Student: The target is an SH3b domain-containing protein from Aurantimonadaceae: MIRSLILCAATLAALATPATAAEVCGLDPNGDNYLAVREGPGSRFPELTRLGPSTYVDIIDVNASSTWFRVVAEGEPTGWVSARYTCR

The starting binder is a nanobody: QVQLVESGGGMVQPGGSLRLSCAASGFTFSDYDMSWVRRAPGKGPEWVSSIIVILGFILYADSVKGRFTISRDNAKNTLYLQMNSLKPEDTALYYCAKFDIYSDDNDVDWGQGTQVTVSS

The predicted pose of the binder on its target:
């Protein structure tokens, strides 16, 4: 019982580590100048929203082949984007 | 001919440590992205960690952050996974994978896997 209260400080230190930040990059301005955010990791999954160039995202998950990232962007639904259009 | 050979698996008690190795050949090791993926009994593949070279990302699944460390030694063509504070839920067949984020999803090369068993 008492030992659990002492461990609270250790968990706060772990939560101070930020998620991997990235931005949308490499889009074709003469084509689809947006990055689709999808319900799942693949181009066949339904689109939830679209992100413009230089939109900041946090990477929170990766699919098994590491070709799709699950991302969070402010004001947007959380979903999956192609990893090739993300940059540091 | 791409080859990936995992080693370093075994049986260990909870709280123990293991270091997995993946010896790579048949490609320019330093040019490619590498990851560890695991498959627990009766479950699908679960991504563990990746090094993505061009983007400079090193990424970990939330379930392993702070316990596992991915690294590579380009001089030895070897990928590593240092696994500390092992838990029974880490029991799985661990695969090394070679990929390129600019290729399609079908261009992933896999090793045979190495078994990790965490049991009292």
């Amino acid at each position: 019982m008492i030992r659990s209260l002492i461990l609270c400080a250790a968990t706060l230190a772990a939560l101070a580590t930020p998620a991997t930040a990235a931005e949308v990059c490499g889009l074709d301005p003469n084509g689809d100048n947006y990055l689709a955010v999808r319900e799942g990791p693949g181009s066949r999954f339904p689109e939830l929203t679209r992100l413009g160039p230089s939109t900041y995202v946090d990477i929170i998950d990766v699919n098994a082949s590491s070709t799709w990232f699950r991302v969070v962007a402010e004001g947007e639904p959380t979903g999956w984007v192609s990893a090739r259009y993300t940059c540091r | 001919q791409v080859q990936l050979v995992e080693s370093g698996g075994g049986m260990v008690q909870p709280g123990g440590s293991l270091r997995l190795s993946c010896a790579a050949s048949g490609f320019t090791f330093s040019d490619y992205d590498m990851s560890w993926v695991r498959r627990a009994p009766g479950k699908g593949p679960e991504w563990v960690s990746s090094i993505i070279v061009i983007l400079g990302f090193i990424l970990y699944a939330d379930s392993v952050k702070g316990r596992f460390t991915i690294s590579r030694d380009n001089a030895k063509n070897t990928l590593y996974l240092q696994m500390n504070s092992l838990k029974p839920e880490d029991t799985a067949l661990y695969y090394c994978a070679k990929f390129d984020i600019y290729s399609d999803d079908n261009d992933v090369d896999w090793g045979q896997g190495t078994q990790v068993t965490v049991s009292s």

Where do they meet?

Tutor: The nanobody covers target strand residues, including the hydrophobic Ile59, Val62 and Phe69, and loop residues around Thr20, Ser66 and Arg84. It uses its CDR2 and CDR3 loops and part of its framework. Numbering runs sequentially along each chain, not by an antibody scheme. All structures and changes in binding here are computed, not measured.

Student: The starting design is our first reference. In its CDR3, Phe99 rests against target Ser66 and Asp104 grazes target Arg84. What does F99L/D104Q do to the strength of the complex?

Tutor: It is predicted to weaken it greatly. No reliable pose emerges, so the new contacts are unknown. Losing the aromatic ring, the negative charge near Arg84, or both could be responsible.

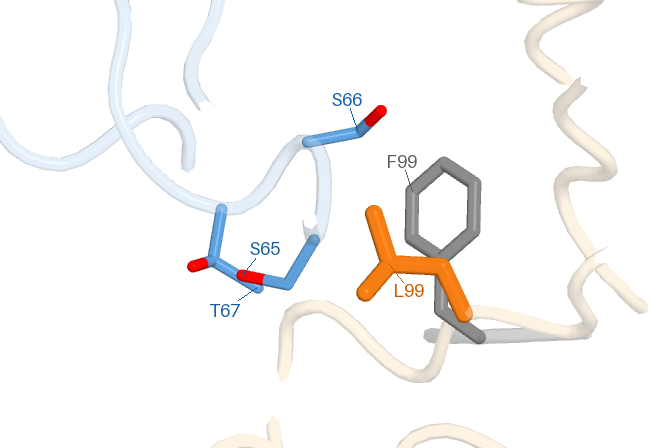
F99L is overlaid on the reference pose, with the old side chain gray, the new one orange and target Ser65, Ser66 and Thr67 blue. These views use one predicted model apiece and draw its polar contacts as dashes; only those that persist from model to model count as bonds in the text.

Student: Binder Asp105 hydrogen-bonds to target Thr67, next to the serine that Phe99 covers. Does F99N/D105E give better affinity than the reference has?

Tutor: No, poorer predicted affinity, and the pose is uncertain. Both trials remove the ring at 99, which suggests it matters, but the longer glutamate might also misplace the hydrogen bond.

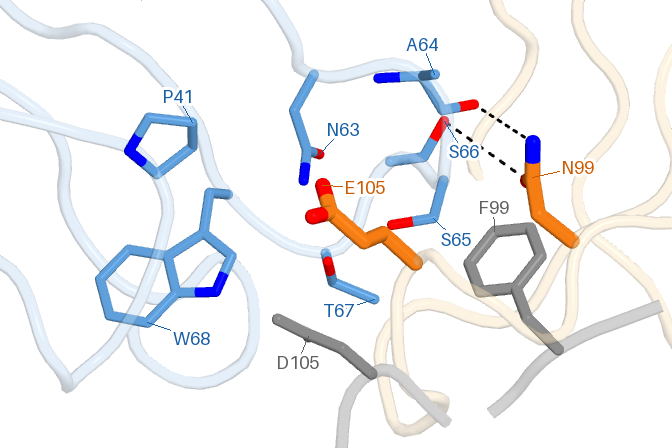
F99N/D105E is shown with target residues including Ser65, Ser66 and Thr67.

Student: Phe57 in CDR2 contacts target Thr20, Ala22, Ile59, Phe69 and Arg88. Binder Ser35 and Asp104 just brush target Ser66 and Arg84, respectively. Does S35T/F57I/D104R make it bind better?

Tutor: No, it is predicted to bind far worse, with no dependable pose. Arg104 might repel target Arg84, or the branched threonine and isoleucine might fit poorly. The trial cannot separate these effects.

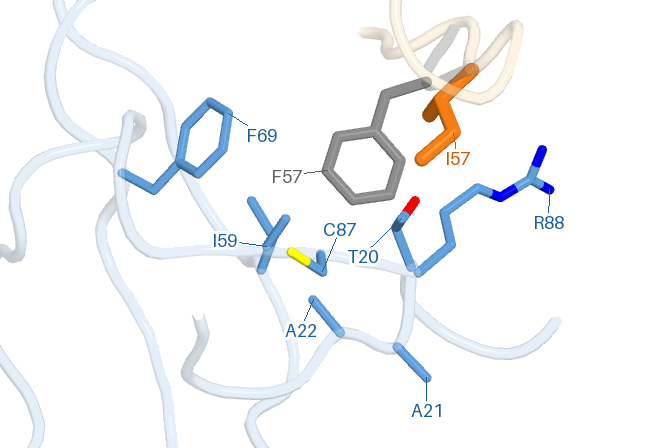
F57I is overlaid on the reference pose near target Thr20, Ile59, Phe69 and Arg88.

Student: How does predicted affinity respond to F57L alone, replacing that same widely contacting ring?

Tutor: It rises, and this variant becomes the reference. Leu57 keeps only target Thr20 and Arg88. Elsewhere, binder Trp47 gains contact with target Asp61 and binder Leu59 with target Ile59, while binder Gly56 loses its backbone hydrogen bond to Arg88. The smaller side chain may let its neighbors settle closer.

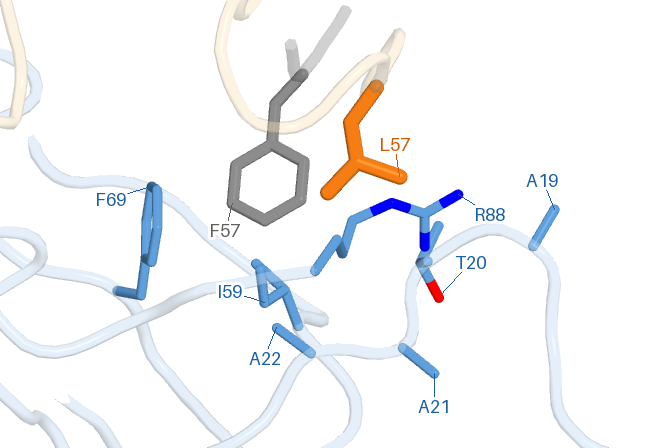
F57L is shown near target Thr20, Ile59, Phe69 and Arg88.

Student: Leu55 in CDR2 lies against target Phe69 and Cys87 and makes a backbone hydrogen bond to Arg88. What does L55K do to the complex?

Tutor: It weakens it sharply in the prediction, leaving no trustworthy pose. Lysine probably pays a price for bringing a charge onto a hydrophobic patch beside the positive Arg88.

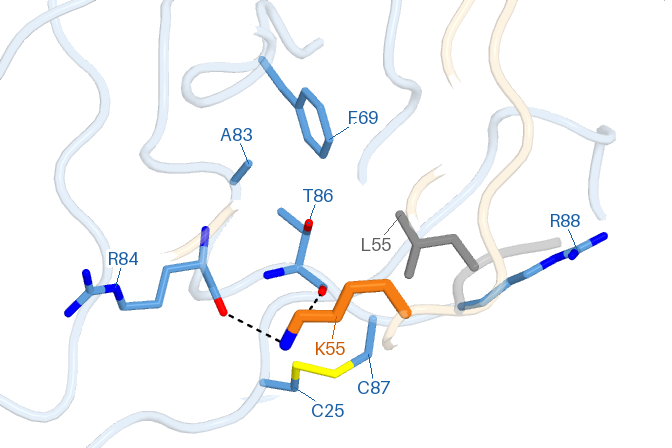
L55K is shown with target Phe69, Cys87 and Arg88.

Student: Ile101 in CDR3 sits on target Ala83. Does I101Y improve on the reference's affinity?

Tutor: No, predicted affinity is much poorer. The tyrosine cannot be placed with confidence, but its large ring may not fit a space that suits isoleucine.

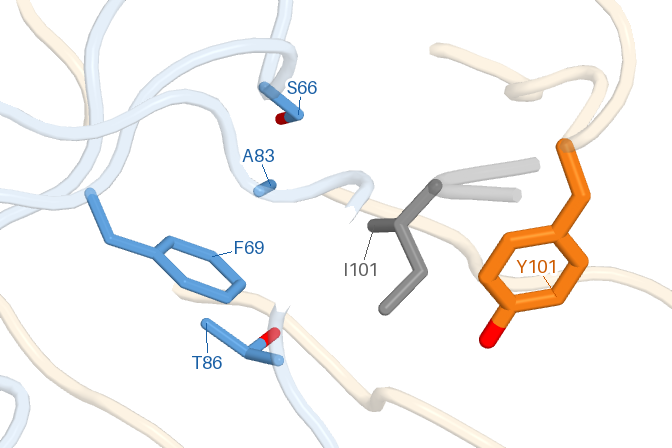
I101Y is laid onto the reference pose beside target Ser66, Phe69, Ala83 and Thr86.

Student: Ser103 in CDR3 only skims target Arg84 in this reference. Does S103R make it bind better?

Tutor: No, modelled binding is far worse, with no settled pose. Repulsion between the two arginines is a plausible cause. A light contact need not mean that a position accepts any side chain.

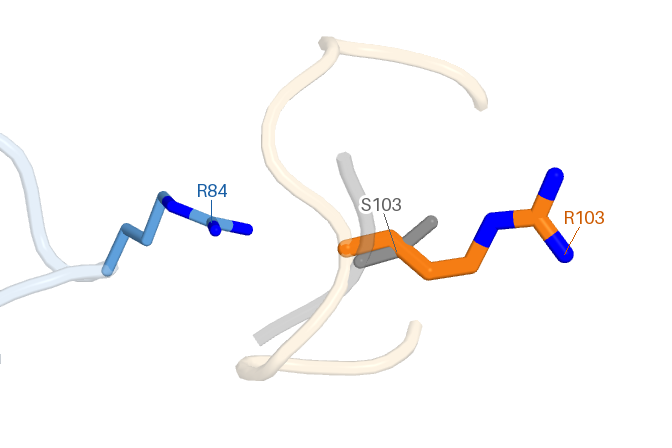
S103R is laid onto the reference pose beside target Arg84.

Student: Ser35 in CDR1 hardly reaches target Ser66. What happens to predicted affinity with S35N?

Tutor: It falls steeply, and no clear pose remains. So faint a contact does not explain the loss, though there may be too little room for asparagine.

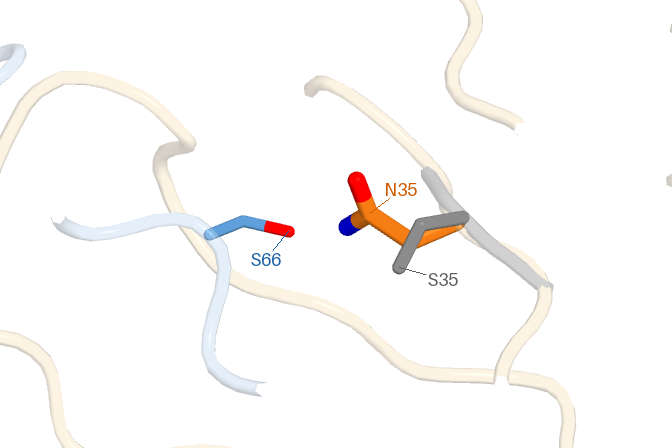
S35N is overlaid on the reference pose near target Ser66.

Student: Ile52 in CDR2 leans on target Phe69, and binder Asp104 now forms a salt bridge with target Arg84. What does I52F/D104E do to the strength of the complex?

Tutor: It is predicted to strengthen it, so both changes enter the reference. Phe52 still meets Phe69, Glu104 lies against Arg84 without the salt bridge, and binder Trp47 loses target Asp61. Packing between two aromatic rings could outweigh those losses, but neither change is tested alone.

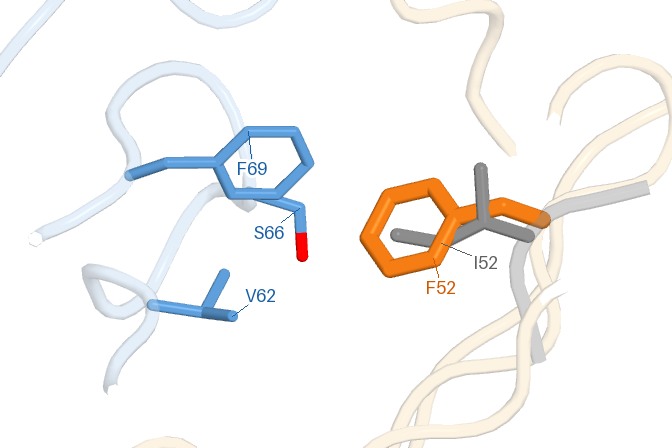
I52F is shown with target Val62, Ser66 and Phe69.

Student: With binder Phe52 against target Phe69, and binder Ser103 still grazing target Arg84, does F52M/S103E give better affinity?

Tutor: No, much poorer predicted affinity, and no reliable pose. Flexible methionine may be a poor substitute for the ring. Since variants with either charge at 103 fare badly, size or loop shape may matter there more than charge.

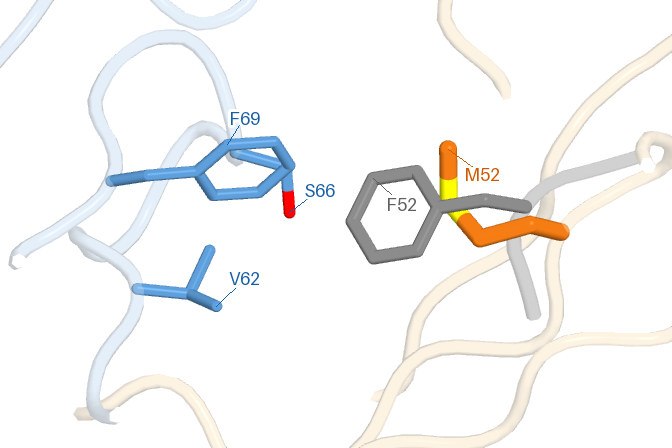
F52M is overlaid on the reference pose near target Val62, Ser66 and Phe69.

Student: Binder Ile101 now makes only glancing contact with target Ser66, Ala83, Arg84 and Thr86. Does I101V help binding?

Tutor: No, it is expected to bind far worse, and its placement is uncertain. Those light contacts hardly explain such a cost for one carbon. As the larger tyrosine also loses, the position may need a close match in size.

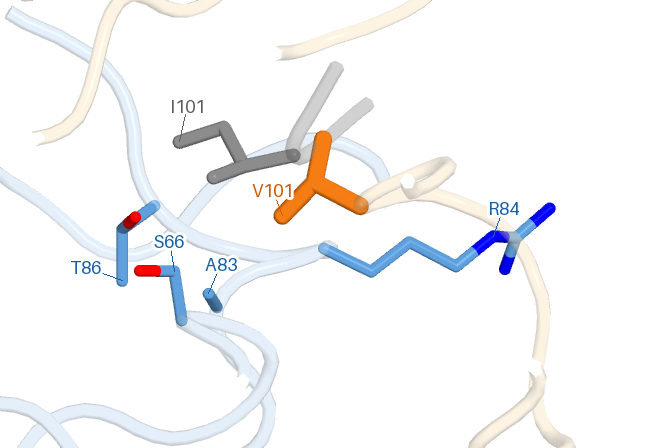
I101V is shown among target Ser66, Ala83, Arg84 and Thr86.

Student: F52I/L57F/I101G alters that isoleucine too, along with Phe52 on target Phe69 and Leu57 on target Thr20 and Arg88. How does predicted affinity move?

Tutor: It falls a long way, with no dependable pose. Two changes restore starting residues, while glycine removes the side chain at 101 and may loosen CDR3. All three could contribute.

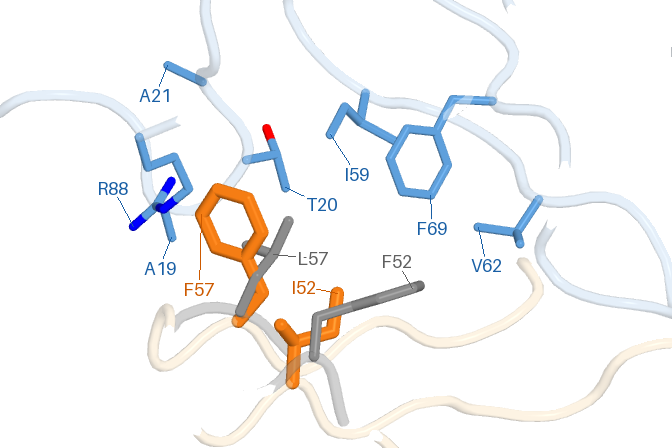
F52I/L57F is laid onto the reference pose near target Thr20, Val62, Phe69 and Arg88.

Student: Binder Leu55 nestles against target Phe69, Cys87 and Arg88, keeping its backbone hydrogen bond, and binder Glu104 rests on target Arg84. What does L55R/E104Y do to the complex?

Tutor: It greatly weakens the modelled complex, and the new contacts are unresolved. Arginine at 55 may share lysine's difficulty on that hydrophobic patch, though removing the acid near Arg84 could also hurt.

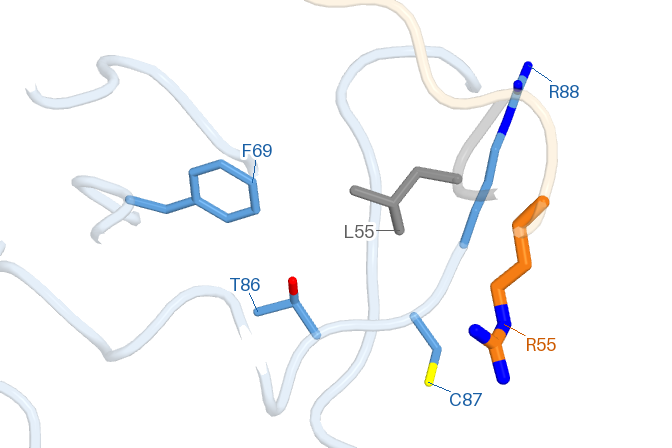
L55R is shown with target Phe69, Thr86, Cys87 and Arg88.

Student: Tyr102 in CDR3 lies against target Arg84 and hydrogen-bonds to the backbone of target Thr86. Does F52V/Y102G, which also replaces the ring on target Phe69, make it bind better?

Tutor: No, predicted binding is far worse, without a convincing pose. Removing two aromatic side chains probably strips contact surface from both loops, although their shares are unknown.

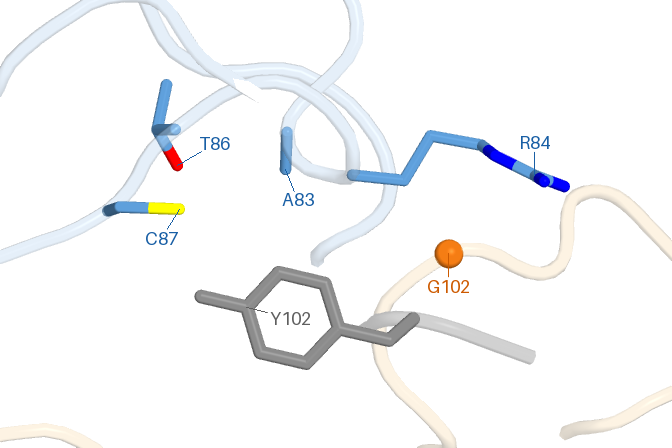
Y102G is overlaid on the reference pose beside target Ala83, Arg84, Thr86 and Cys87.

Student: Binder Leu59 contacts target Ile59, while Leu55 covers the patch at target Phe69, Cys87 and Arg88. Describe the change in predicted affinity with L55R/L59Y.

Tutor: It drops sharply, and the pose is again uncertain. A positive charge at 55 remains a suspect, and tyrosine may be too bulky for a contact between two aliphatic side chains.

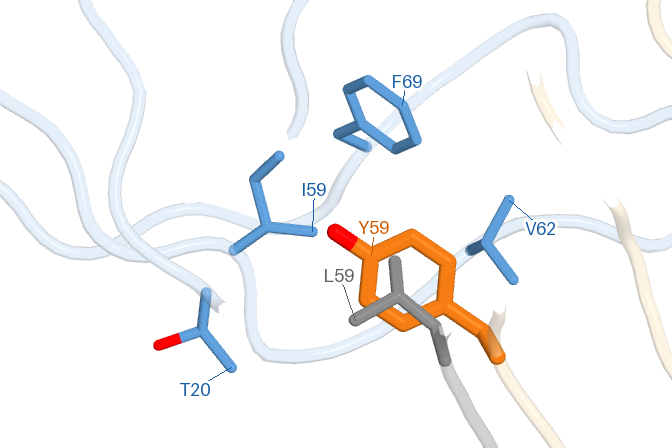
L59Y is shown with target Thr20, Ile59, Val62 and Phe69.

Student: Asp31 in CDR1 and Ile54 in CDR2 have no lasting contact with the target, and Val108 in CDR3 just reaches target Ser65. What does D31E/I54R/V108I do to the strength of the complex?

Tutor: It is predicted to strengthen it, and all three changes join the reference. Ile108 now sits against Ser65, while Glu31 and Arg54 still make no consistent contact. Isoleucine's extra carbon may close a gap, but indirect effects of the other two cannot be excluded.

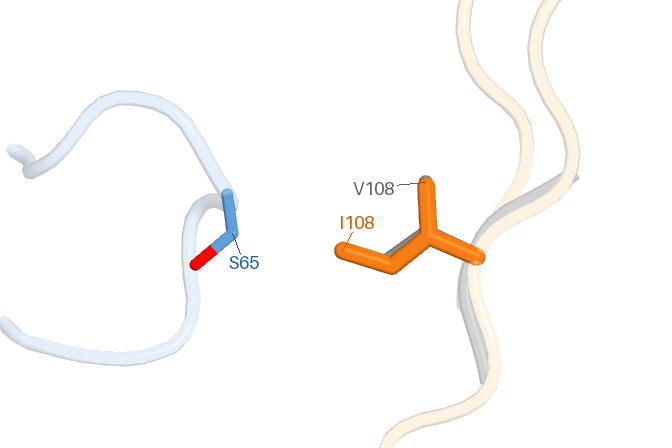
V108I is shown beside target Ser65.

Student: In CDR2, Ser50 hydrogen-bonds to target Ser66, Leu55 keeps its contacts with target Phe69, Cys87 and Arg88, and Gly56 brushes that arginine. Does S50R/L55N/G56N give better affinity than the reference has?

Tutor: No, much poorer predicted affinity, with no reliable pose. Arginine may crowd Ser66, asparagine at 55 gives up hydrophobic surface, and replacing glycine may strain the loop. None of these effects is isolated.

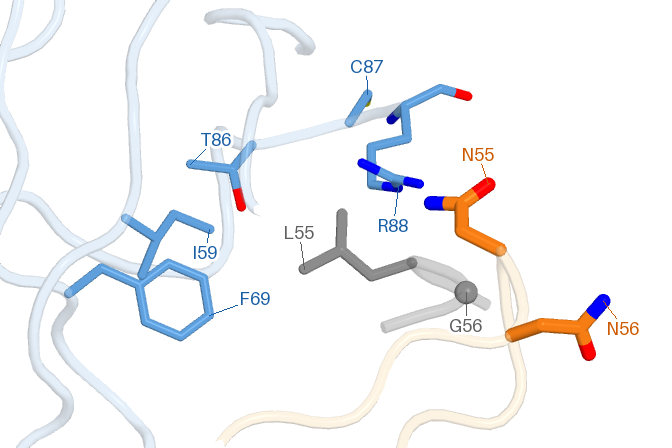
L55N/G56N is laid onto the reference pose near target Phe69, Cys87 and Arg88.

Student: Which design ranks highest overall?

Tutor: The one carrying D31E/I52F/I54R/F57L/D104E/V108I. It is predicted to bind far better than the start, and its interface is modelled with confidence.

Its sequence is: QVQLVESGGGMVQPGGSLRLSCAASGFTFSEYDMSWVRRAPGKGPEWVSSIFVRLGLILYADSVKGRFTISRDNAKNTLYLQMNSLKPEDTALYYCAKFDIYSEDNDIDWGQGTQVTVSS

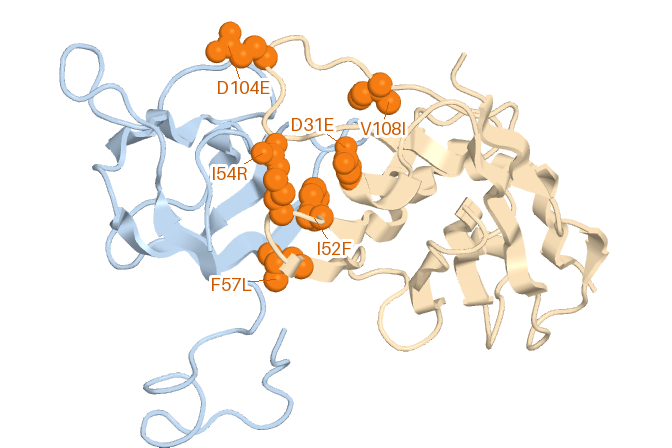
The whole final complex is shown with the target pale blue, the binder pale orange and the side chains that differ from the start as orange spheres.

Student: So what does this target want from a binder?

Tutor: The predictions favor a hydrophobic CDR2 face of the right shape. Binder Phe52 and Leu55 cover target Phe69, with Leu55 also reaching Cys87 and making a backbone hydrogen bond to Arg88. Binder Leu57 meets Arg88 too, and Leu59 lies on target Thr20 and Ile59. Leucine over phenylalanine at 57 is the only gain traced to a single change. Phe52, Glu104 and Ile108 are favored as members of groups.

Along the target loop from Ala64 to Thr67, the favored binder offers a small Ser50 to hydrogen-bond with Ser66, an aromatic Phe99 against that same serine, Ile108 on Ser65 and Asn106 on Thr67. Framework Pro45 and Trp47 add contacts with target Ala64 and Val62, respectively. At the other loop, it keeps isoleucine at 101 on target Ala83, and tyrosine at 102 against target Arg84 and bonded to the Thr86 backbone.

The predictions argue against a positive charge at binder position 55, a larger or smaller residue at 101, and bulkier replacements for Ser35 or Ser103. With less certainty, because the changes come in combination, they also discourage giving up the rings at 52, 99 and 102 or the acid at 104.